Biochemist: What is the target, and where is its binding site?

Structural biologist: It is a Methanocella methyl-accepting chemotaxis protein, possibly just one domain. The site is a largely hydrophobic loop flanked by helices bearing charged residues and tryptophans. All structures and outcomes here are computed, not measured.

Biochemist: The target sequence is: MPAALTQESRSVIDGTTPKGVMRDLKAAIRHYGRDASRPITPEERRRLELRLHKMLVWVGVLTPFEFELGGRVVPLHDMVWDLLAKDCLTDEEKEYVRKLINKLQKHENFDEEVLHNSQLTVAEADVIFREASGLLRAILSLKSLVGRKDTCALKTRTSQRRLEEAKYWLGFLKQIT

The starting 63-residue minibinder, where all mutations fall, is: MTKEEKRRAKRFLRAMRKFRRQLEKTLYRVSKYSPEFKPLSRRLLIIISDLQSDIFDYIEENQ

The two are predicted to dock like this:
């Protein structure tokens, strides 16, 4: 089941469609014009699937500005950047980031299943592809954050070194006086 | 596309990625301090993202 674009009701679609999803669909329809409603060919599908996993495609891709998690539209781009702007993360914050990565990965896996298995128009395939690639971009950024060396630990070590140096010199001065 | 041209194009994409990362960081700060510029900031990011995608597509088509 596509996360973003099925005709069938999901909690996202029932009462409101996320503004980001509707904006992306409208933009795709505008971009493709009359071709937007054409079903994609098997070759086009295969090319999108291959392109999704090429490292270079992610260079130009943005984390989605909005995304639905747990039935709520969240400002995912801002959330990721708020975390990236921190000097260091607590263990609790790292666990939060790991949980966020898992939720995004489930959505991205679902989008890949839709891209592989579902009947899609050109516009729908474009929206699914951009969502999947944007989620992969977010996941990549968050994984780099979890793996990043702790800048707070570096600052702490530097301060500890300065303190130990001072203690050394004070001890030396006491000995010679 | 020649081997040298491909090499230069990949260098350009790498430079654009570094530029966009700095631009995103700056626009994040601008958006937090001056929220009225958030729509413009998002527009700029989309334009740069589209340009990077176009360059990548050009390279892929001219392997």
């Amino acid at each position: 089941m596509p996360a973003a674009l099925t005709q069938e009701s999901r909690s996202v679609i029932d009462g409101t469609t996320p503004k980001g999803v509707m904006r992306d669909l409208k933009a795709a329809i505008r971009h493709y014009g009359r071709d937007a409603s054409r079903p994609i060919t098997p070759e086009e599908r295969r090319r999108l699937e291959l392109r999704l996993h090429k490292m270079l495609v992610w260079v130009g891709v943005l984390t989605p500005f909005e995304f639905e998690l747990g039935g709520r539209v969240v400002p995912l781009h801002d959330m990721v950047w708020d975390l990236l702007a921190k000097d260091c993360l607590t263990d609790e914050e790292k666990e939060y980031v790991r949980k966020l990565i898992n939720k995004l990965q489930k959505h991205e896996n679902f989008d890949e299943e839709v891209l592989h298995n579902s009947q899609l128009t050109v516009a729908e395939a474009d929206v699914i592809f951009r969502e999947a690639s944007g989620l992969l971009r977010a996941i990549l950024s968050l994984k780099s954050l979890v793996g990043r060396k702790d800048t707070c630990a570096l600052k702490t070590r530097t301060s500890q070194r300065r303190l130990e140096e001072a203690k050394y010199w004070l001890g030396f001065l006491k000995q010679i006086t | 596309m020649t081997k040298e041209e491909k090499r230069r194009a990949k260098r350009f994409l790498r430079a654009m990625r570094k530029f966009r990362r700095q631009l995103e960081k700056t626009l994040y700060r601008v958006s937090k301090y001056s929220p009225e510029f958030k729509p413009l900031s998002r527009r700029l990011l989309i334009i740069i993202s589209d340009l990077q995608s176009d360059i990548f597509d050009y390279i892929e088509e001219n392997q």

Would p.Tyr28Ala/p.Ser49Gln mature affinity?

Structural biologist: Tyr28, in binder helix 1, touches target Trp81, Asp82 and Ala85; Ser49, in helix 2, hydrogen-bonds to target Gly60's backbone. Predicted affinity erodes. The binder shifts, Ala28 reaches only Trp81, and Gln49 touches the loop without hydrogen bonding. Either loss could matter.

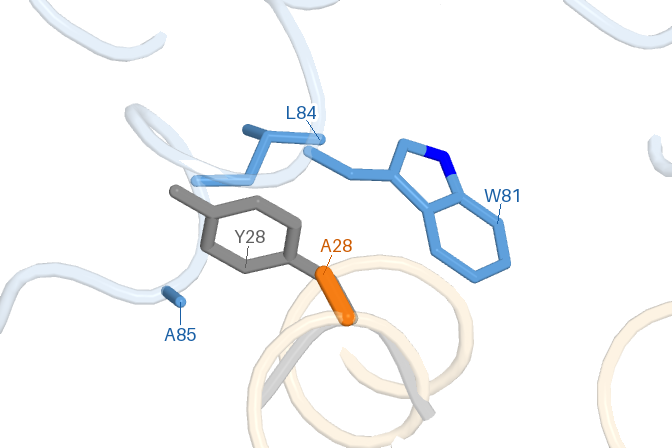
Around p.Tyr28Ala, with the old binder superposed on the new pose, the old side chain is gray, the new orange, and target Trp81, Leu84 and Ala85 blue. Each close-up shows one of several predicted models, with close polar atoms joined by dashes; only those that persist from model to model count as bonds in the text.

Biochemist: Could p.Arg42Val/p.Leu45Gln tighten the hold?

Structural biologist: In helix 2, Arg42 lies against target Phe65 and pairs with Glu66, while Leu45 covers target Leu62. The predicted hold is far looser. No reliable binding arrangement emerges, perhaps because a charge and a hydrophobic contact disappear together.

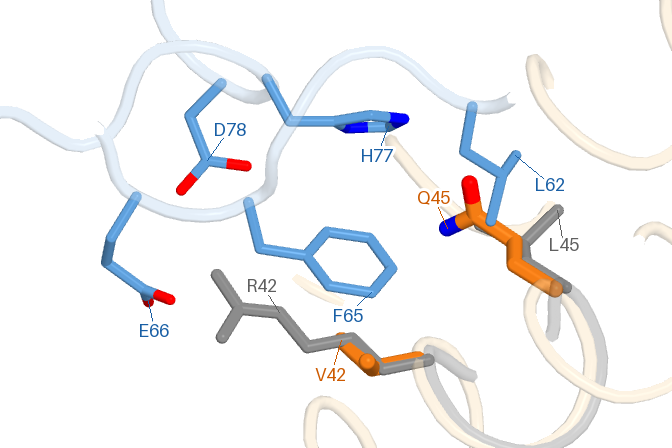
The p.Arg42Val/p.Leu45Gln variant overlays the earlier pose beside target Leu62, Phe65 and Glu66.

Biochemist: Tell me plainly whether p.Lys38Tyr/p.Gln52Leu helps or harms.

Structural biologist: Along helix 2, Lys38 forms a salt bridge with target Asp78, and Gln52 meets target Gly60. The pair greatly harms predicted binding, leaving no credible pose. Tyrosine's missing charge may contribute.

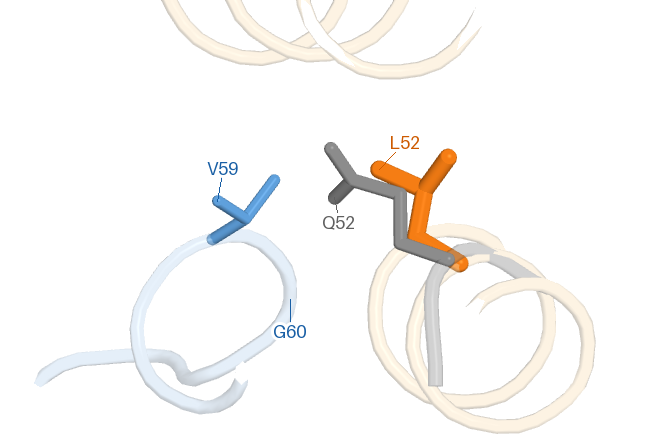
Mutation p.Gln52Leu is placed on the earlier pose near target Val59 and Gly60.

Biochemist: Does p.Lys25Arg/p.Phe56Gln strengthen binding?

Structural biologist: Lys25 rests on target Trp81; Phe56 grazes target Arg51 and Lys54. Modelled binding weakens. The pose moves, Arg25 retains Trp81, and Gln56 skims target Val57 and Val59. These contacts offer no clear explanation.

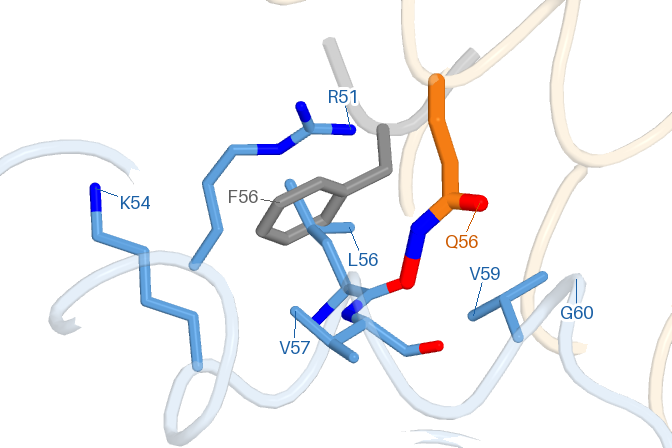
Mutation p.Phe56Gln appears with target Arg51, Lys54, Val57 and Val59.

Biochemist: Briefly, what is the expected effect of p.Arg42Ala/p.Leu45Arg?

Structural biologist: Arg42 engages target Phe65 and Glu66, and Leu45 target Leu62. Binding is expected to diminish sharply. The binder finds no convincing placement; plausibly, alanine forfeits the salt bridge and arginine suits the hydrophobic patch poorly.

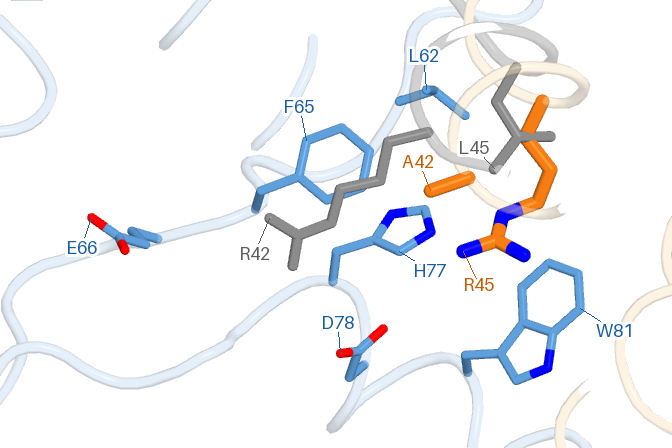
Mutations p.Arg42Ala/p.Leu45Arg appear with target Leu62, Phe65 and Glu66.

Biochemist: Would p.Arg20Gln/p.Glu61Asp count as affinity-maturing?

Structural biologist: Arg20, in helix 1, hydrogen-bonds to the target backbone at Gly60 and Val61, near target Arg137. Binder Glu61 has no steady partner. Predicted affinity matures, making this the working design. In a shifted pose, Gln20 keeps the Val61 bond and Asp61 pairs with target Arg47. Reduced repulsion, the new salt bridge or added helix 1 packing could contribute.

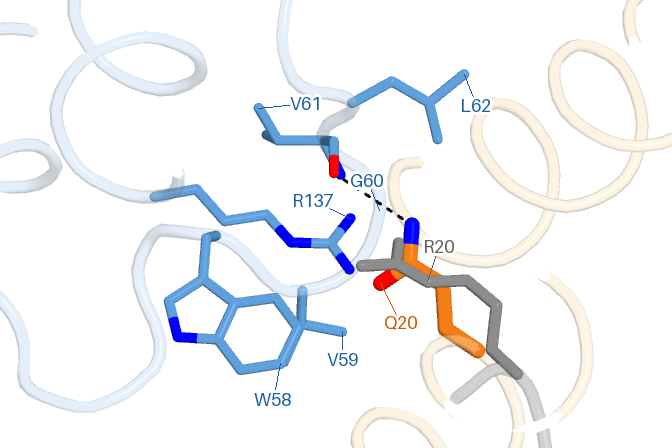
Mutation p.Arg20Gln is drawn with target Gly60, Val61 and Arg137.

Biochemist: Could p.Met16Arg/p.Leu45Arg give a tighter hold?

Structural biologist: Met16 now contacts target Val59, and Leu45 target Leu62 and Phe65. The computed hold is much looser, with no dependable pose. Charges probably fit these greasy contacts badly.

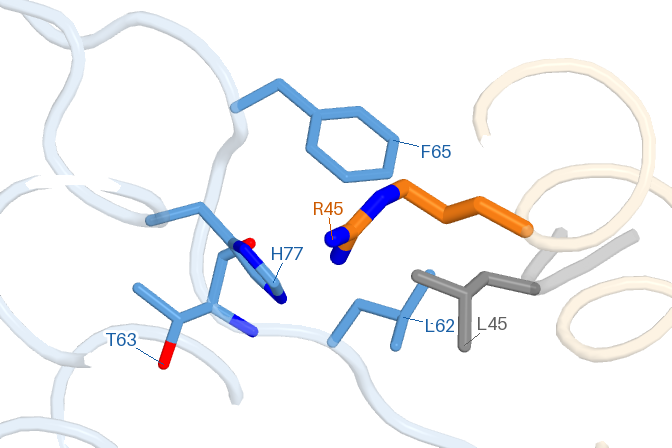
Mutation p.Leu45Arg overlays the earlier pose by target Leu62 and Phe65.

Biochemist: Does p.Arg42His/p.Ser49Leu help or harm?

Structural biologist: Arg42 now bridges target Glu66 and Asp78; Ser49 bonds to the target backbone at Gly60 and Val61. It harms predicted binding severely, and placement becomes uncertain. Histidine is mostly neutral and leucine's side chain cannot hydrogen-bond, so both anchors may fail.

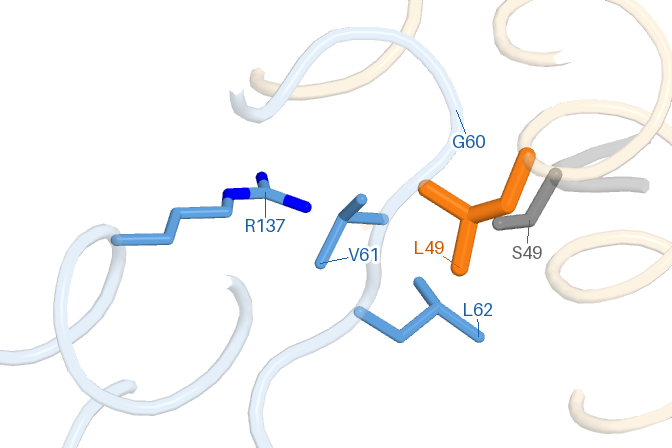
Mutation p.Ser49Leu is superposed on the earlier pose near target Gly60, Val61 and Leu62.

Biochemist: Does p.Arg17Ala/p.Ser53Met bind more strongly than the working design?

Structural biologist: Arg17 touches target Leu56 and Trp58; Ser53 touches target Gly60. Stronger binding is predicted, so both mutations carry forward. Met53 nestles against target Met55 and Val61, Ala17 makes little contact, and binder Lys10 and Arg14 reach Trp58. Extra hydrophobic packing may help, though neither mutation is tested alone.

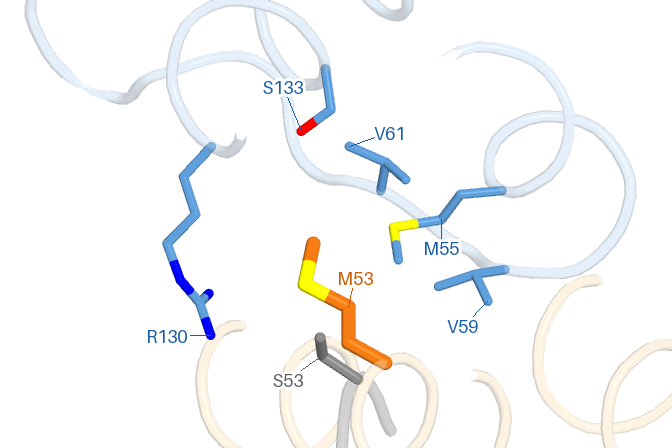
Mutation p.Ser53Met appears by target Met55 and Val61, with the old binder aligned to the new pose.

Biochemist: What should I expect from p.Tyr28Phe/p.Glu60Ile?

Structural biologist: Tyr28 hydrogen-bonds to target Asp82; Glu60, late in helix 2, pairs with target Lys54. Expect greatly diminished binding. Phe28 still touches target Trp81 and Asp82 but loses the bond, and Ile60 has no lasting contact. Either polar interaction could be important.

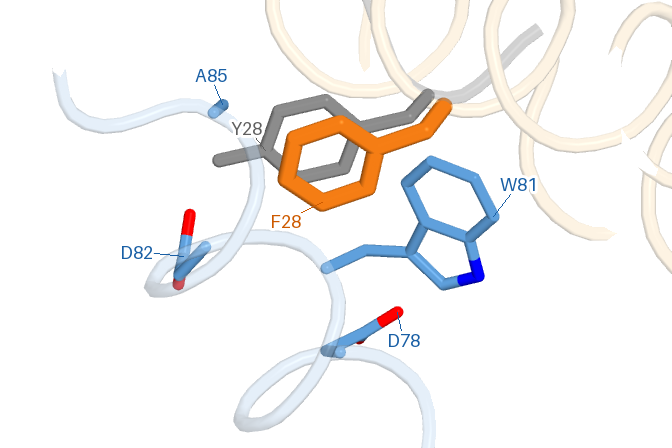
Mutation p.Tyr28Phe is shown with target Trp81, Asp82 and Ala85.

Biochemist: Would p.Lys25Leu/p.Thr26Met mature affinity?

Structural biologist: These helix 1 neighbours touch target Trp81 and Trp169, respectively. Predicted affinity stays about flat, and the working design stands. Both contacts persist, with Met26 also reaching target Glu165, suggesting tolerant positions.

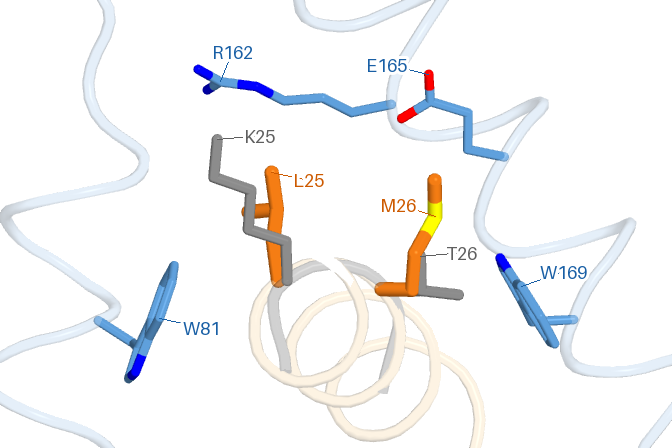
Mutations p.Lys25Leu/p.Thr26Met appear with target Trp81, Glu165 and Trp169.

Biochemist: Could p.Gln20Arg/p.Val30Ile tighten the hold?

Structural biologist: Gln20 now bonds to target Gly60's backbone; Val30 touches target Trp169. The modelled hold loosens. Arg20 keeps that bond, but binder Ser49 and Gln52 lose theirs to Gly60, and Ile30 disengages. Glutamine again accompanies the better design, perhaps fitting the loop more easily, although Ile30 could be responsible.

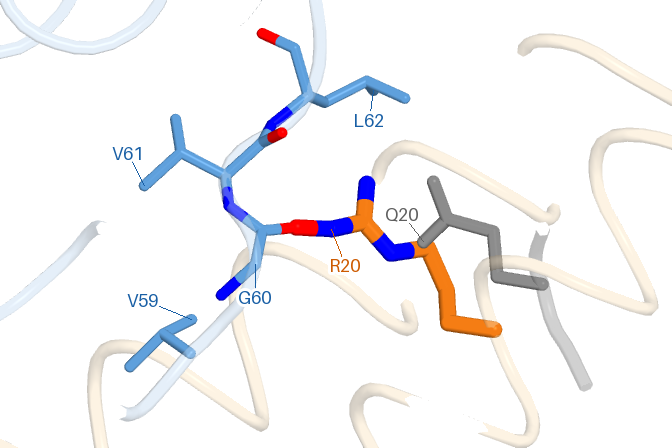
Mutation p.Gln20Arg is drawn beside target Gly60 and Leu62.

Biochemist: Plainly, does p.Arg29Leu/p.Phe37Tyr help or harm?

Structural biologist: Arg29 pairs with target Glu165 beside Arg162; Phe37 contacts target Leu170 and Lys174. Neither, really, in the prediction, so the pair is dropped. Leu29 touches target Arg162 and Ala166, and Tyr37 keeps Lys174. Lost attraction and relieved repulsion may cancel.

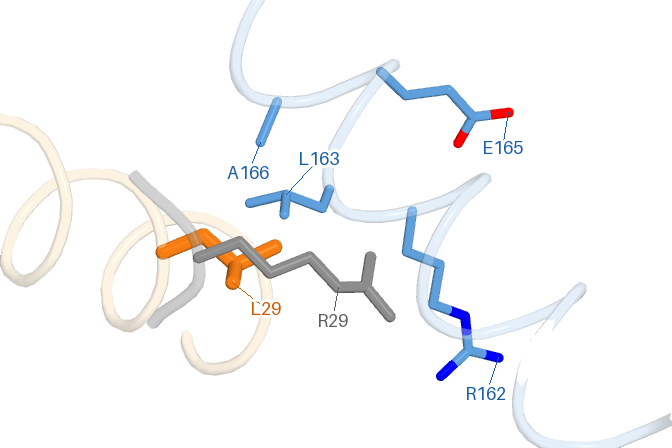
Mutation p.Arg29Leu appears with target Arg162, Glu165 and Ala166.

Biochemist: Does p.Tyr28Ala/p.Ile46Arg bring stronger binding?

Structural biologist: Tyr28 spans target Trp81, Asp82 and Ala85; Ile46 meets target Phe65. Predicted binding weakens greatly. The binder shifts, Ala28 keeps only Trp81, Arg46 meets target Leu62, and binder Arg42 loses target Glu66. Removing tyrosine is again a plausible cause.

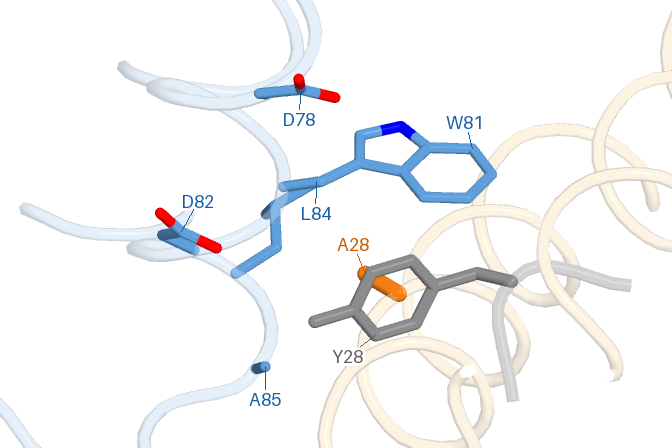
Mutation p.Tyr28Ala is shown with target Trp81, Asp82 and Ala85.

Biochemist: What effect is expected of p.Arg21His/p.Ile46Thr?

Structural biologist: Arg21, in helix 1, sits near target Arg137, and Ile46 against target Phe65. Binding is expected to improve, and both join the working design. His21 leans on target Trp81, while Thr46 only brushes the loop. Trading repulsion for aromatic packing may explain it, though threonine's share is unresolved.

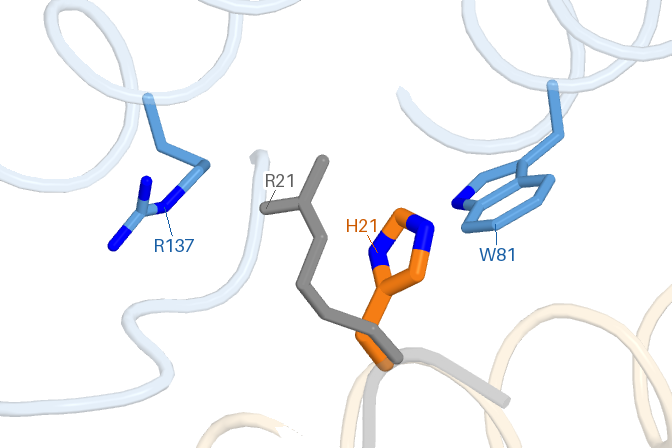
Mutation p.Arg21His is drawn with target Trp81 and Arg137.

Biochemist: Would p.Lys38Glu/p.Gln52Ile be affinity-maturing?

Structural biologist: Lys38 pairs with target Asp78; Gln52 bonds to target Gly60's backbone. Predicted affinity erodes sharply. Glu38 faces a like charge, and Ile52 touches the loop without that bond. Both plausibly cost binding, echoing the earlier variant at these positions.

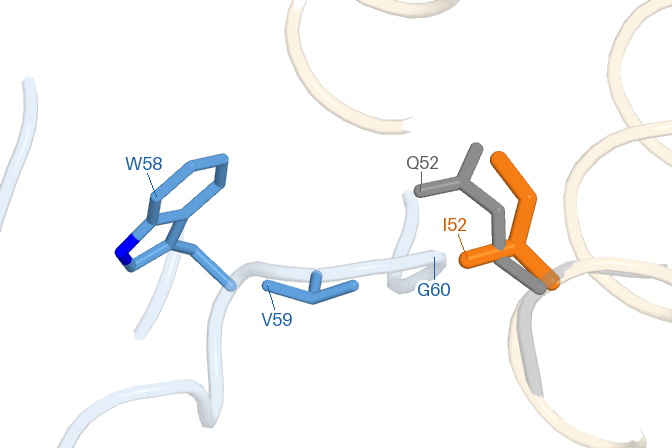
Mutation p.Gln52Ile appears beside target Trp58, Val59 and Gly60.

Biochemist: Which design is best overall?

Structural biologist: The one carrying p.Arg17Ala/p.Arg20Gln/p.Arg21His/p.Ile46Thr/p.Ser53Met/p.Glu61Asp, predicted to bind far better than the start: MTKEEKRRAKRFLRAMAKFQHQLEKTLYRVSKYSPEFKPLSRRLLTIISDLQMDIFDYIEDNQ

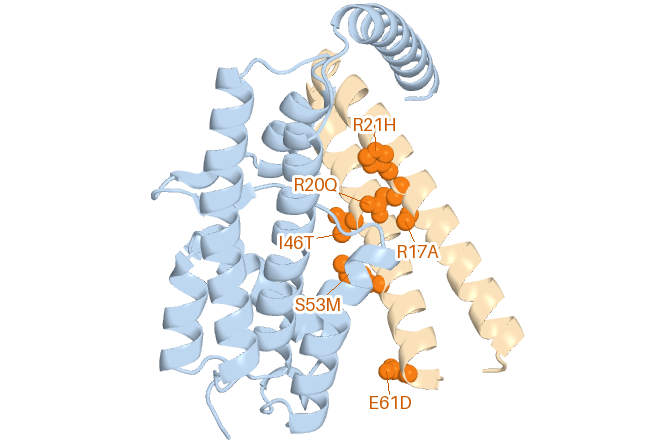
The final complex shows the target in pale blue, the binder in pale orange and mutated side chains as orange spheres.

Biochemist: What does this target want from a binder?

Structural biologist: The predictions favor neutral hydrogen-bonding side chains, binder Gln20, Ser49 and Gln52, around target Gly60's backbone. Beside them, hydrophobic binder Leu45, Met53 and Phe56 cover target Leu62, Val61 and Met55. Binder His21, Glu24 and Tyr28 gather around target Trp81, with tyrosine also bonding to target Asp82.

Complementary charges complete the modelled interface: binder Lys32, Lys38 and Arg42 meet target Asp82, Asp78 and Glu66, while binder Asp50, Asp57, Glu60 and Asp61 engage the target's Arg130, Arg51 and Lys54.

Because mutations come in pairs, individual roles remain inferences. Still, the predictions favor keeping binder Tyr28 and the salt bridges at 38, 42 and 60, and avoiding polar residues at 45, bulky ones at 49, hydrophobic ones at 52, and arginines near target Arg137.